# Mutating a nanobody against a bacterial repeat domain-containing protein

The target is a bacterial repeat domain-containing protein from a Verrucomicrobiota bacterium, and the sequence shown may be just one of its domains.

Target sequence: MSHGTGGTVTPASGWKNSGTAVSISATPTSNTSVSYSFSGWAGTGTGSYSGTNNPASVTMNGPISENAAFTQSPVQVTVQTNPANRSFTVDGTSYTATQTFSWQPGSSHTIATTSPQSGDTGVRYVWSNWSGGGAISHTVAPTTNKTYTANFTTQYYLTMSAGTGGKVTPSSGWKSSGAAVSISATPAIGYTFTGWTGSGTASYTGSTNPISIMMGGPITETAAFTH

Starting nanobody (VHH) sequence: QVQLVETGGGSVQAGDSLTLSCAASERLFRNFMLGWYRQVPGKEREPVAALVRGDDTSNYADSVEGRFTISRDNAKNTMYLRMSSLKPEDTAVYYCAAFRLGLGGAGRGYWGQGTQVTVSS

Here is the predicted structure of the unmutated complex.
């Protein structure tokens, strides 16, 4: 007994008494990655079976060879983003929510996204990778169940302002989510730094200079000076 | 009752590893940015590592990148800091902190009591 790709057969090859009726059965592979169905037996030898019965009976009146064939079911493919709800395309159609497709095994499909994508004010998403590799737009042809995730880095805008009498560093700009950013105020001649006023997640309000802040969202920091 | 509780501090030798834990209330764990700060005696607290809620993106201070790993266990409402290849310069009191997410929140944070880490040469 033998089998094609996609399952197992019972009994194993071996010697049997002449005239014996032997039950043969095929078990398709079915798991989280692939699913097969039994397609049929192809038999040779006196008493062999060819057809779709499973189990089937063969009568051992000489050497018998039986081969089980299996057919793969459509693959289940999930396409999504992390963070969720970013824009992507599958075969040119745009989505923002996680999508599940049933594709012919090995069929070619295009997955793509764009970068950067705007979020709320002061928030943007920069594409880093697809979970399976490949360019921001590329083709895939899965033969097993797959999930393709477009991974994005979240960035927050840091707004830096100086009141009269000094300068601040860094200049305003986009920073990676969670980044530690050192902010510094430099008084002009005749001025003294008096403090920072901050808004946003993990912003700083106080008189320490320089100070490191952690980007927990869009942040505004304003330095004040007094003559 | 909102609490952040650090555990796992101690004395180790240079090159050793140590893992800190931060137990947080479910509300802080679900709705806040979580991070680790440290304070060297005589200096201000400085950020060490962060997990920004929602995508669990991790970020690290340059001085610890490649040596420290931040992670979380959502089932236990616990954040971790795995510190490897420790140096005497890593000696500090380590704090976990939680900051409200969103543009409309004050910059006010919640802080743990701190745990001492001492690295001998």
């Amino acid at each position: 007994m033998s089998h094609g790709t996609g399952g197992t057969v019972t009994p194993a090859s071996g010697w049997k008494n002449s005239g014996t009726a032997v039950s043969i059965s095929a078990t398709p592979t079915s798991n989280t990655s692939v699913s097969y169905s039994f397609s049929g037996w192809a038999g040779t030898g006196t008493g062999s079976y060819s057809g779709t019965n499973n189990p089937a009976s063969v009568t051992m009146n000489g050497p018998i060879s039986e081969n089980a064939a299996f057919t793969q079911s459509p693959v289940q493919v999930t396409v999504q983003t992390n963070p969720a709800n970013r824009s992507f395309t599958v075969d040119g159609t745009s989505y923002t929510a996680t999508q599940t497709f049933s594709w012919q095994p090995g069929s070619s499909h295009t997955i793509a996204t764009t970068s950067p994508q705007s979020g709320d004010t002061g928030v943007r998403y920069v594409w880093s990778n697809w979970s399976g590799g490949g360019a921001i737009s590329h083709t895939v042809a899965p033969t097993t169940n797959k999930t393709y995730t477009a991974n994005f880095t979240t960035q927050y805008y840091l707004t830096m302002s100086a009141g009269t009498g000094g300068k601040v560093t860094p200049s305003s700009g986009w920073k990676s989510s969670g980044a530690a950013v050192s902010i510094s105020a430099t008084p002009a001649i005749g001025y003294t730094f008096t403090g920072w006023t901050g808004s946003g997640t993990a912003s700083y309000t106080g008189s320490t200079n320089p100070i490191s802040i952690m980007m927990g969202g869009p942040i505004t920091e304003t330095a004040a000076f007094t003559h | 009752q909102v609490q952040l509780v650090e555990t796992g501090g101690g004395s180790v030798q240079a090159g050793d590893s140590l893992t800190l834990s931060c137990a947080a209330s479910e509300r802080l764990f679900r709705n806040f940015m979580l991070g680790w700060y440290r304070q060297v005696p005589g200096k201000e607290r400085e950020p060490v590592a962060a997990l920004v809620r929602g995508d669990d993106t991790s970020n690290y201070a340059d001085s610890v990148e490649g040596r420290f790993t931040i992670s979380r266990d959502n089932a236990k409402n616990t954040m971790y800091l795995r510190m490897s290849s420790l140096k005497p310069e890593d000696t500090a009191v380590y704090y976990c902190a939680a900051f409200r997410l969103g543009l409309g929140g004050a910059g006010r944070g919640y802080w743990g009591q701190g745990t001492q880490v001492t690295v001998s040469s």

Residues are numbered sequentially along each chain, without an antibody numbering scheme. Every complex here is a computer model, and every outcome is a prediction drawn from such models, with nothing measured.

The site combines strands and loops. At the start, the binder's M33, Y37, P47 and A50 gather around M214 on a target strand. From CDR2, the second of the binder's three variable loops, V52 and N59 meet the target stretch from S177 to A179. In CDR3, F99 rests against the target's T201 and A202, while the backbones of R100 and G102 hydrogen bond to T201.

## Round 1: G to N at position 107

What happens when this CDR3 glycine becomes asparagine?

The variant underperforms the starting design in silico, and the mutation is dropped. G107 only grazes the target's G200, A202 and S203, and with asparagine the complex cannot be modeled with confidence. Glycine may supply a backbone shape or a close approach that a larger residue cannot, though that is an inference.

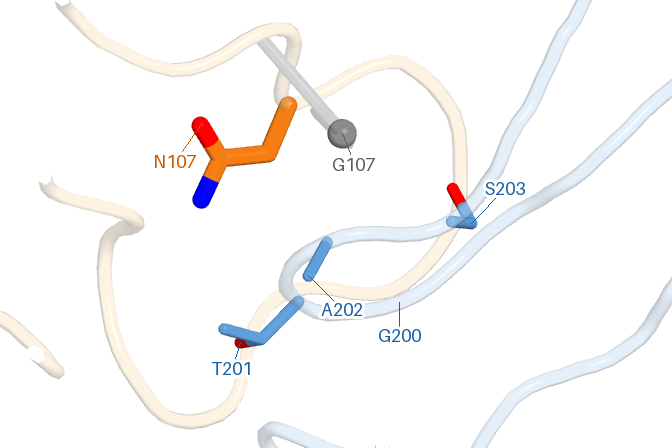
G to N at position 107 near target G200, T201, A202 and S203, with the variant laid onto the earlier pose; in close-ups the old side chain is gray, the new one orange and the target's residues blue. Throughout, dashed lines are the polar contacts of just the one model drawn; a bond that most other predictions lack is treated as absent in the text.

## Round 2: D to N at position 55

How does the design respond to removing a charge from CDR2?

Predicted affinity is about the same, so the starting design stays. The binder's D55 lightly brushes the target's N82 and T154, whereas the similarly shaped but neutral asparagine makes no consistent contact. The charge seems to contribute little in this setting.

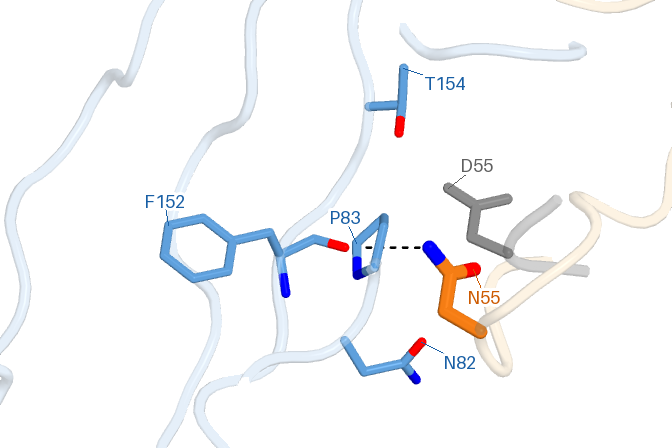
D to N at position 55, with target N82, P83, F152 and T154.

## Round 3: L to Q at position 103

What follows from trading this CDR3 leucine for a polar amide?

The variant performs on a par with the starting design in silico and is not kept. L103 just reaches the target's P218, and glutamine finds no lasting partner. The backbone hydrogen bond from binder R100 to target T201 also disappears, and the contacts do not explain why this carries no apparent cost.

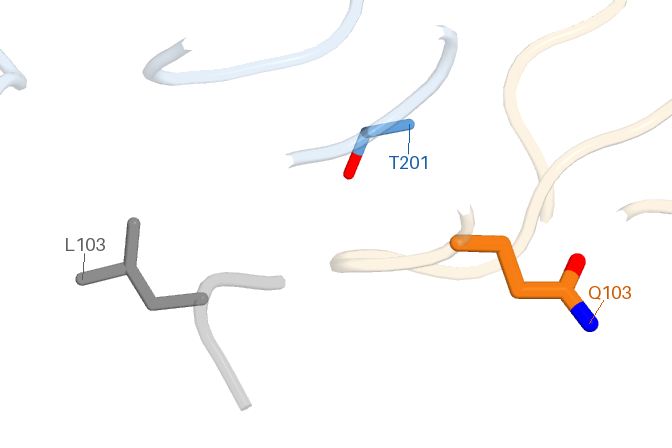
L to Q at position 103 with target T201, the old binder laid onto the new pose.

## Round 4: D to H at position 55

And if position 55 carries an imidazole ring?

Predicted affinity is essentially unchanged, and D55 remains. Histidine lies against the target's P83, in place of the aspartate's faint contacts with N82 and T154. An acid, an amide and a ring all fare alike, which suggests that this position is tolerant at this stage.

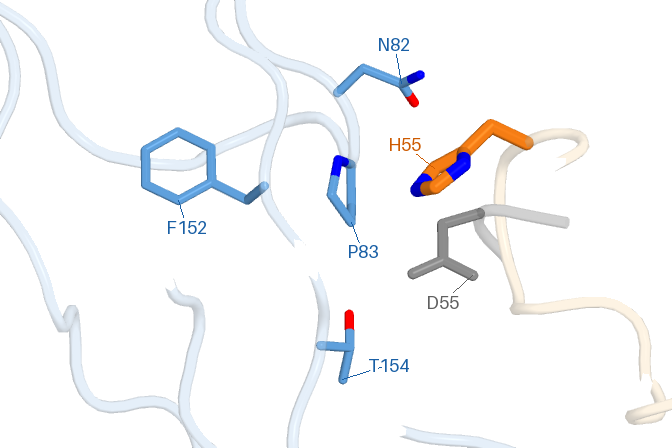
D to H at position 55, with target N82, P83, F152 and T154.

## Round 5: V to I at position 52

What does one extra carbon do at this CDR2 position?

It makes predicted affinity far lower, and the mutation is discarded. The binder's V52 sits against the target's S177, but the isoleucine variant has no reliable docked arrangement. Both side chains are nonpolar and branch near the backbone, so size is the likely cause: valine may already fill the available space.

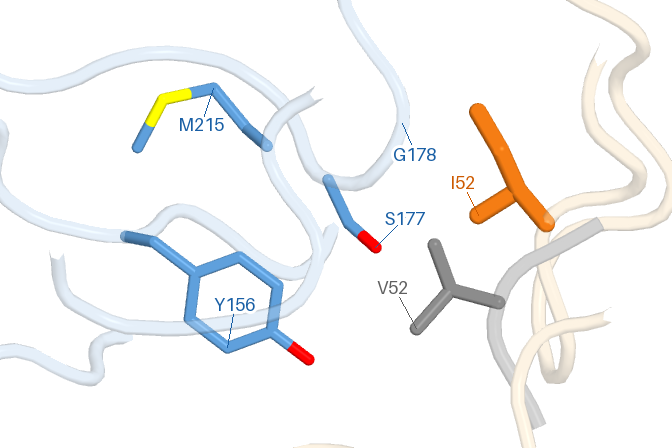
V to I at position 52, with target Y156, S177, G178 and M215.

## Round 6: N to T at position 59

How does threonine compare with asparagine here in CDR2?

It underperforms in silico, so asparagine stays. The binder's N59 hydrogen bonds to the backbone of target S177 and lies over G178 and A179. With threonine, the placement of the binder becomes uncertain. Its hydroxyl can form hydrogen bonds, but sits closer to the main chain and may not reach the same partner.

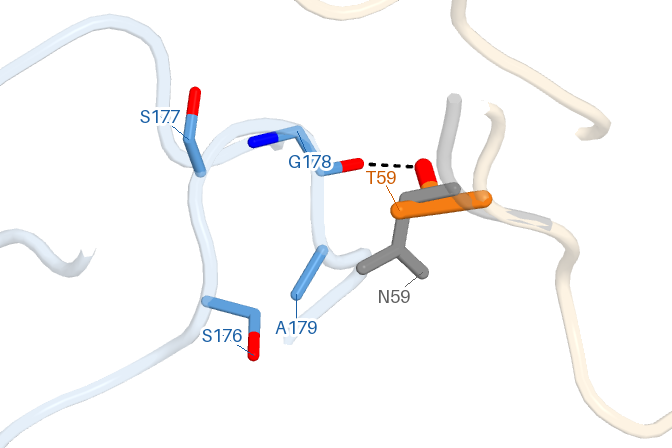
N to T at position 59, with target S176, S177, G178 and A179.

## Round 7: N to Y at position 59

What about an aromatic side chain at the same position?

Predicted affinity is much lower than for the starting design, and tyrosine is set aside. Again no dependable model emerges to replace asparagine's contacts with target S177 through A179. Since both a shorter and a longer polar residue lose ground, the position probably depends on the particular reach and geometry of the amide.

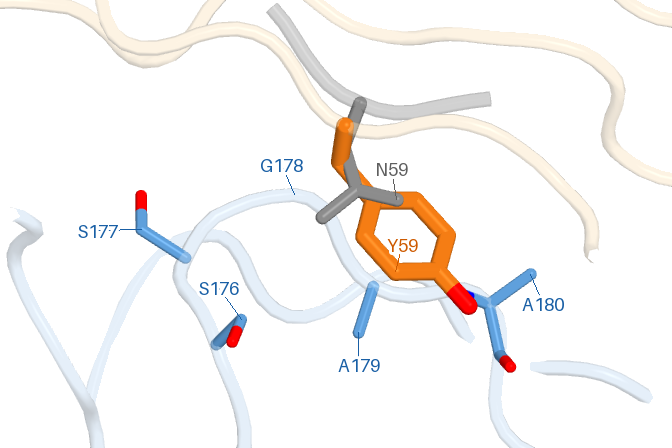
N to Y at position 59, with target S176, S177, G178, A179 and A180.

## Round 8: A to S at position 106

What comes of adding a hydroxyl to this CDR3 alanine?

The variant outperforms the starting design in silico and becomes the best design so far. A106 only skims the target's G200, while S106 forms a backbone-to-backbone hydrogen bond with A202. The neighboring binder residue G107 gains a backbone hydrogen bond to target S203. Both bonds use the binder's main chain, so serine may help indirectly, by favoring a loop shape that lines up with the target's loop.

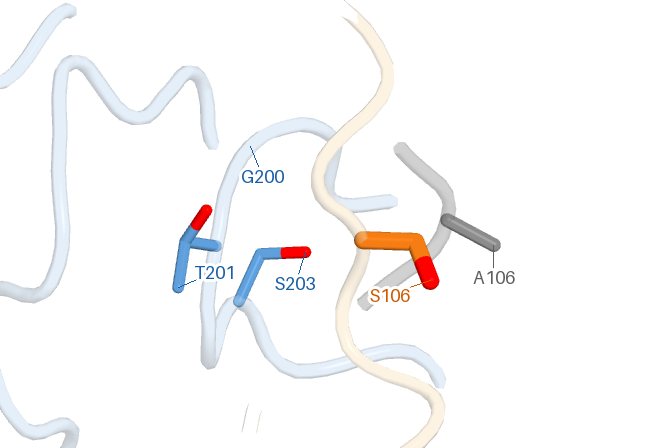
A to S at position 106, with target G200, T201 and S203.

## Round 9: G to E at position 105

How does a glutamate fare next to the new serine?

It underperforms the best design so far by a wide margin in silico and is not carried forward. Like glycine, it makes only glancing contact with the target's G200 and T201. However, binder S106 loses its bond to A202, and D55 loses a contact with P83, although framework residue E44 gains one with target Y204. Replacing a flexible glycine plausibly disturbs the shape of CDR3.

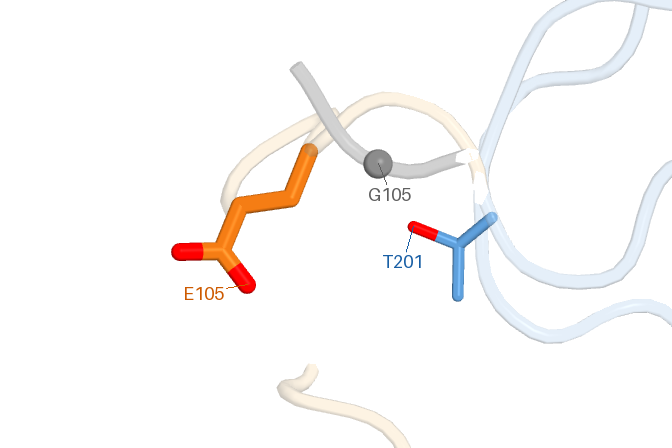
G to E at position 105, with target T201.

## Round 10: L to E at position 101

What does glutamate do in place of this CDR3 leucine?

Predicted affinity is higher, and the mutation joins S106 in the best design so far. L101 hardly meets the target's T201 and G216, whereas E101 hydrogen bonds to Y156 and S177 and also leans against Y156. A carboxylate is a good acceptor for tyrosine and serine hydroxyls, which likely explains the gain.

Elsewhere, binder E44 now contacts and hydrogen bonds to target Y204, and the G102 backbone bond to T201, seen at the start, returns. The binder loses the D55 contact with P83 and the G107 bond to S203.

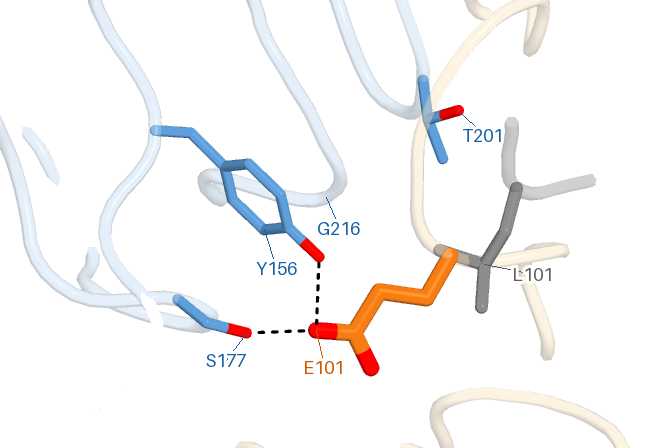
L to E at position 101, with target Y156, S177, T201 and G216.

## Round 11: G to D at position 35

What is the effect of placing an aspartate in CDR1?

The variant falls far below the best design so far in predicted affinity, so glycine stays. The binder's G35 lies at the fringe of contact with target M214, and the aspartate variant yields no trustworthy complex. A charged group probably suits this nonpolar cluster poorly, though added bulk could also be responsible.

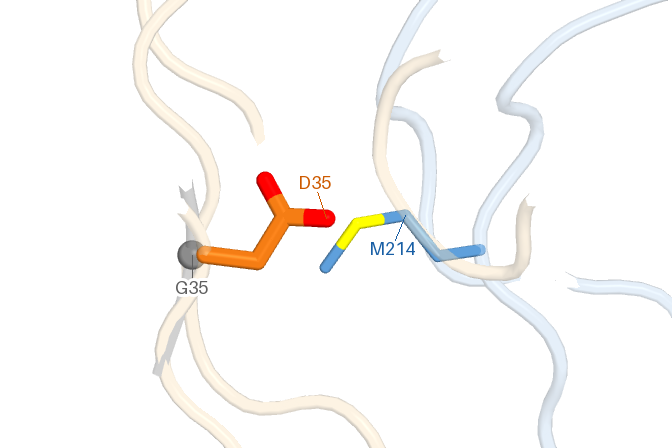
G to D at position 35 with target M214, the variant laid onto the earlier pose.

## Round 12: G to S at position 54

What happens when this CDR2 glycine becomes serine?

The variant outperforms the best design so far in silico and takes its place. G54 has only a slight contact with target N82, while S54 rests against T154 and hydrogen bonds to it. Next door, binder D55 gains a backbone hydrogen bond to N82 and contacts with P83 and T153. A small hydroxyl side chain suits a threonine partner, and it appears to settle this part of CDR2 onto the target.

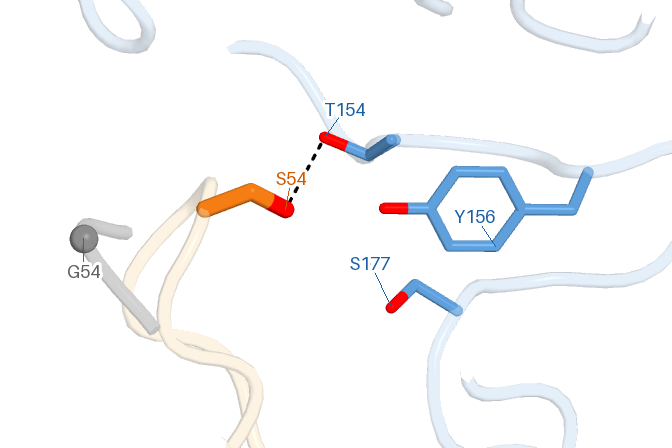
G to S at position 54 with target T154, Y156 and S177, the old binder laid onto the new pose.

## Round 13: G to S at position 104

How does the same substitution play out in CDR3?

Predicted affinity is lower, and G104 is retained. Neither glycine nor serine keeps a regular contact with the target here. Yet three hydrogen bonds vanish elsewhere: binder E44 to target T208, S54 to T154, and the D55 backbone to N82. Local contacts do not account for this, though a changed loop shape might shift the whole binder.

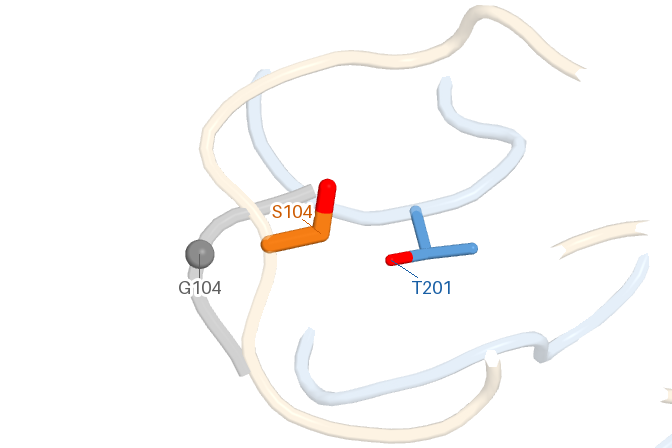
G to S at position 104, with target T201.

## Round 14: F to M at position 99

What results from swapping this CDR3 ring for a flexible nonpolar chain?

The variant underperforms heavily in silico, and phenylalanine stays. F99 spans the target's T201, A202 and M214, but methionine reaches only A202. Binder G105 gains a backbone bond to T201, while S54 loses its bond to T154 and D55 loses its hold on N82 and P83. The broad, rigid ring seems to bridge the target's loop and strand in a way methionine cannot.

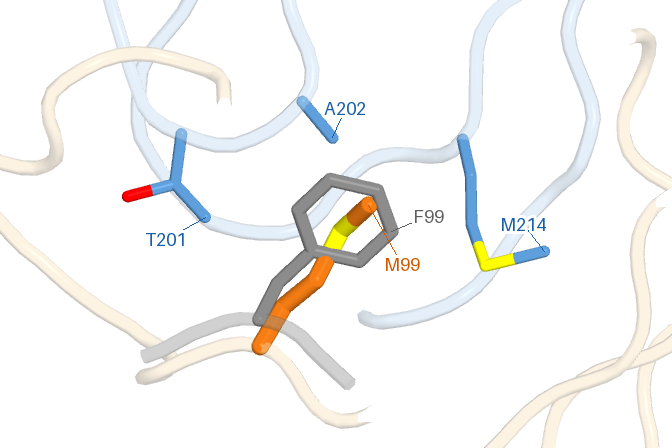
F to M at position 99, with target T201, A202 and M214.

## The resulting design

The best design overall carries three mutations: A to S at position 106, L to E at position 101 and G to S at position 54. Its predicted affinity is far higher than that of the starting nanobody, and its interface is modeled with confidence.

Final sequence: QVQLVETGGGSVQAGDSLTLSCAASERLFRNFMLGWYRQVPGKEREPVAALVRSDDTSNYADSVEGRFTISRDNAKNTMYLRMSSLKPEDTAVYYCAAFREGLGGSGRGYWGQGTQVTVSS

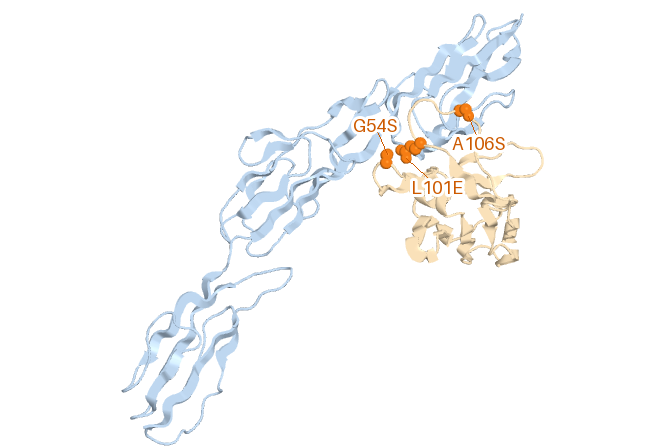
The whole final complex, with the target pale blue, the binder pale orange and the side chains that differ from the start as orange spheres.

## What does this target want from a binder?

The predictions favor a largely nonpolar core around target M214, formed by binder M33, Y37, P47, A50 and F99. Of these, only position 99 is tested, and it prefers the aromatic ring to methionine. Beside target S177, the models favor compact valine at binder position 52 and asparagine at 59.

Around that core, they favor well-placed polar groups: glutamate at 101 for target Y156 and S177, and serine at 54 for T154. Serine at 106 accompanies backbone pairing with target A202, and the backbones of R100 and G102 hold T201. The untested framework residue E44 bonds to target Y204 and T208. Binder positions 55 and 103 tolerate the substitutions tried early on, but both make fuller contact in the final model and may be less forgiving there.

The predictions argue against extra bulk at binder position 52, threonine or tyrosine at 59, and aspartate at 35. They also favor keeping the CDR3 glycines at 104, 105 and 107, where each replacement tried lowers predicted affinity even though the glycine itself makes little or no contact.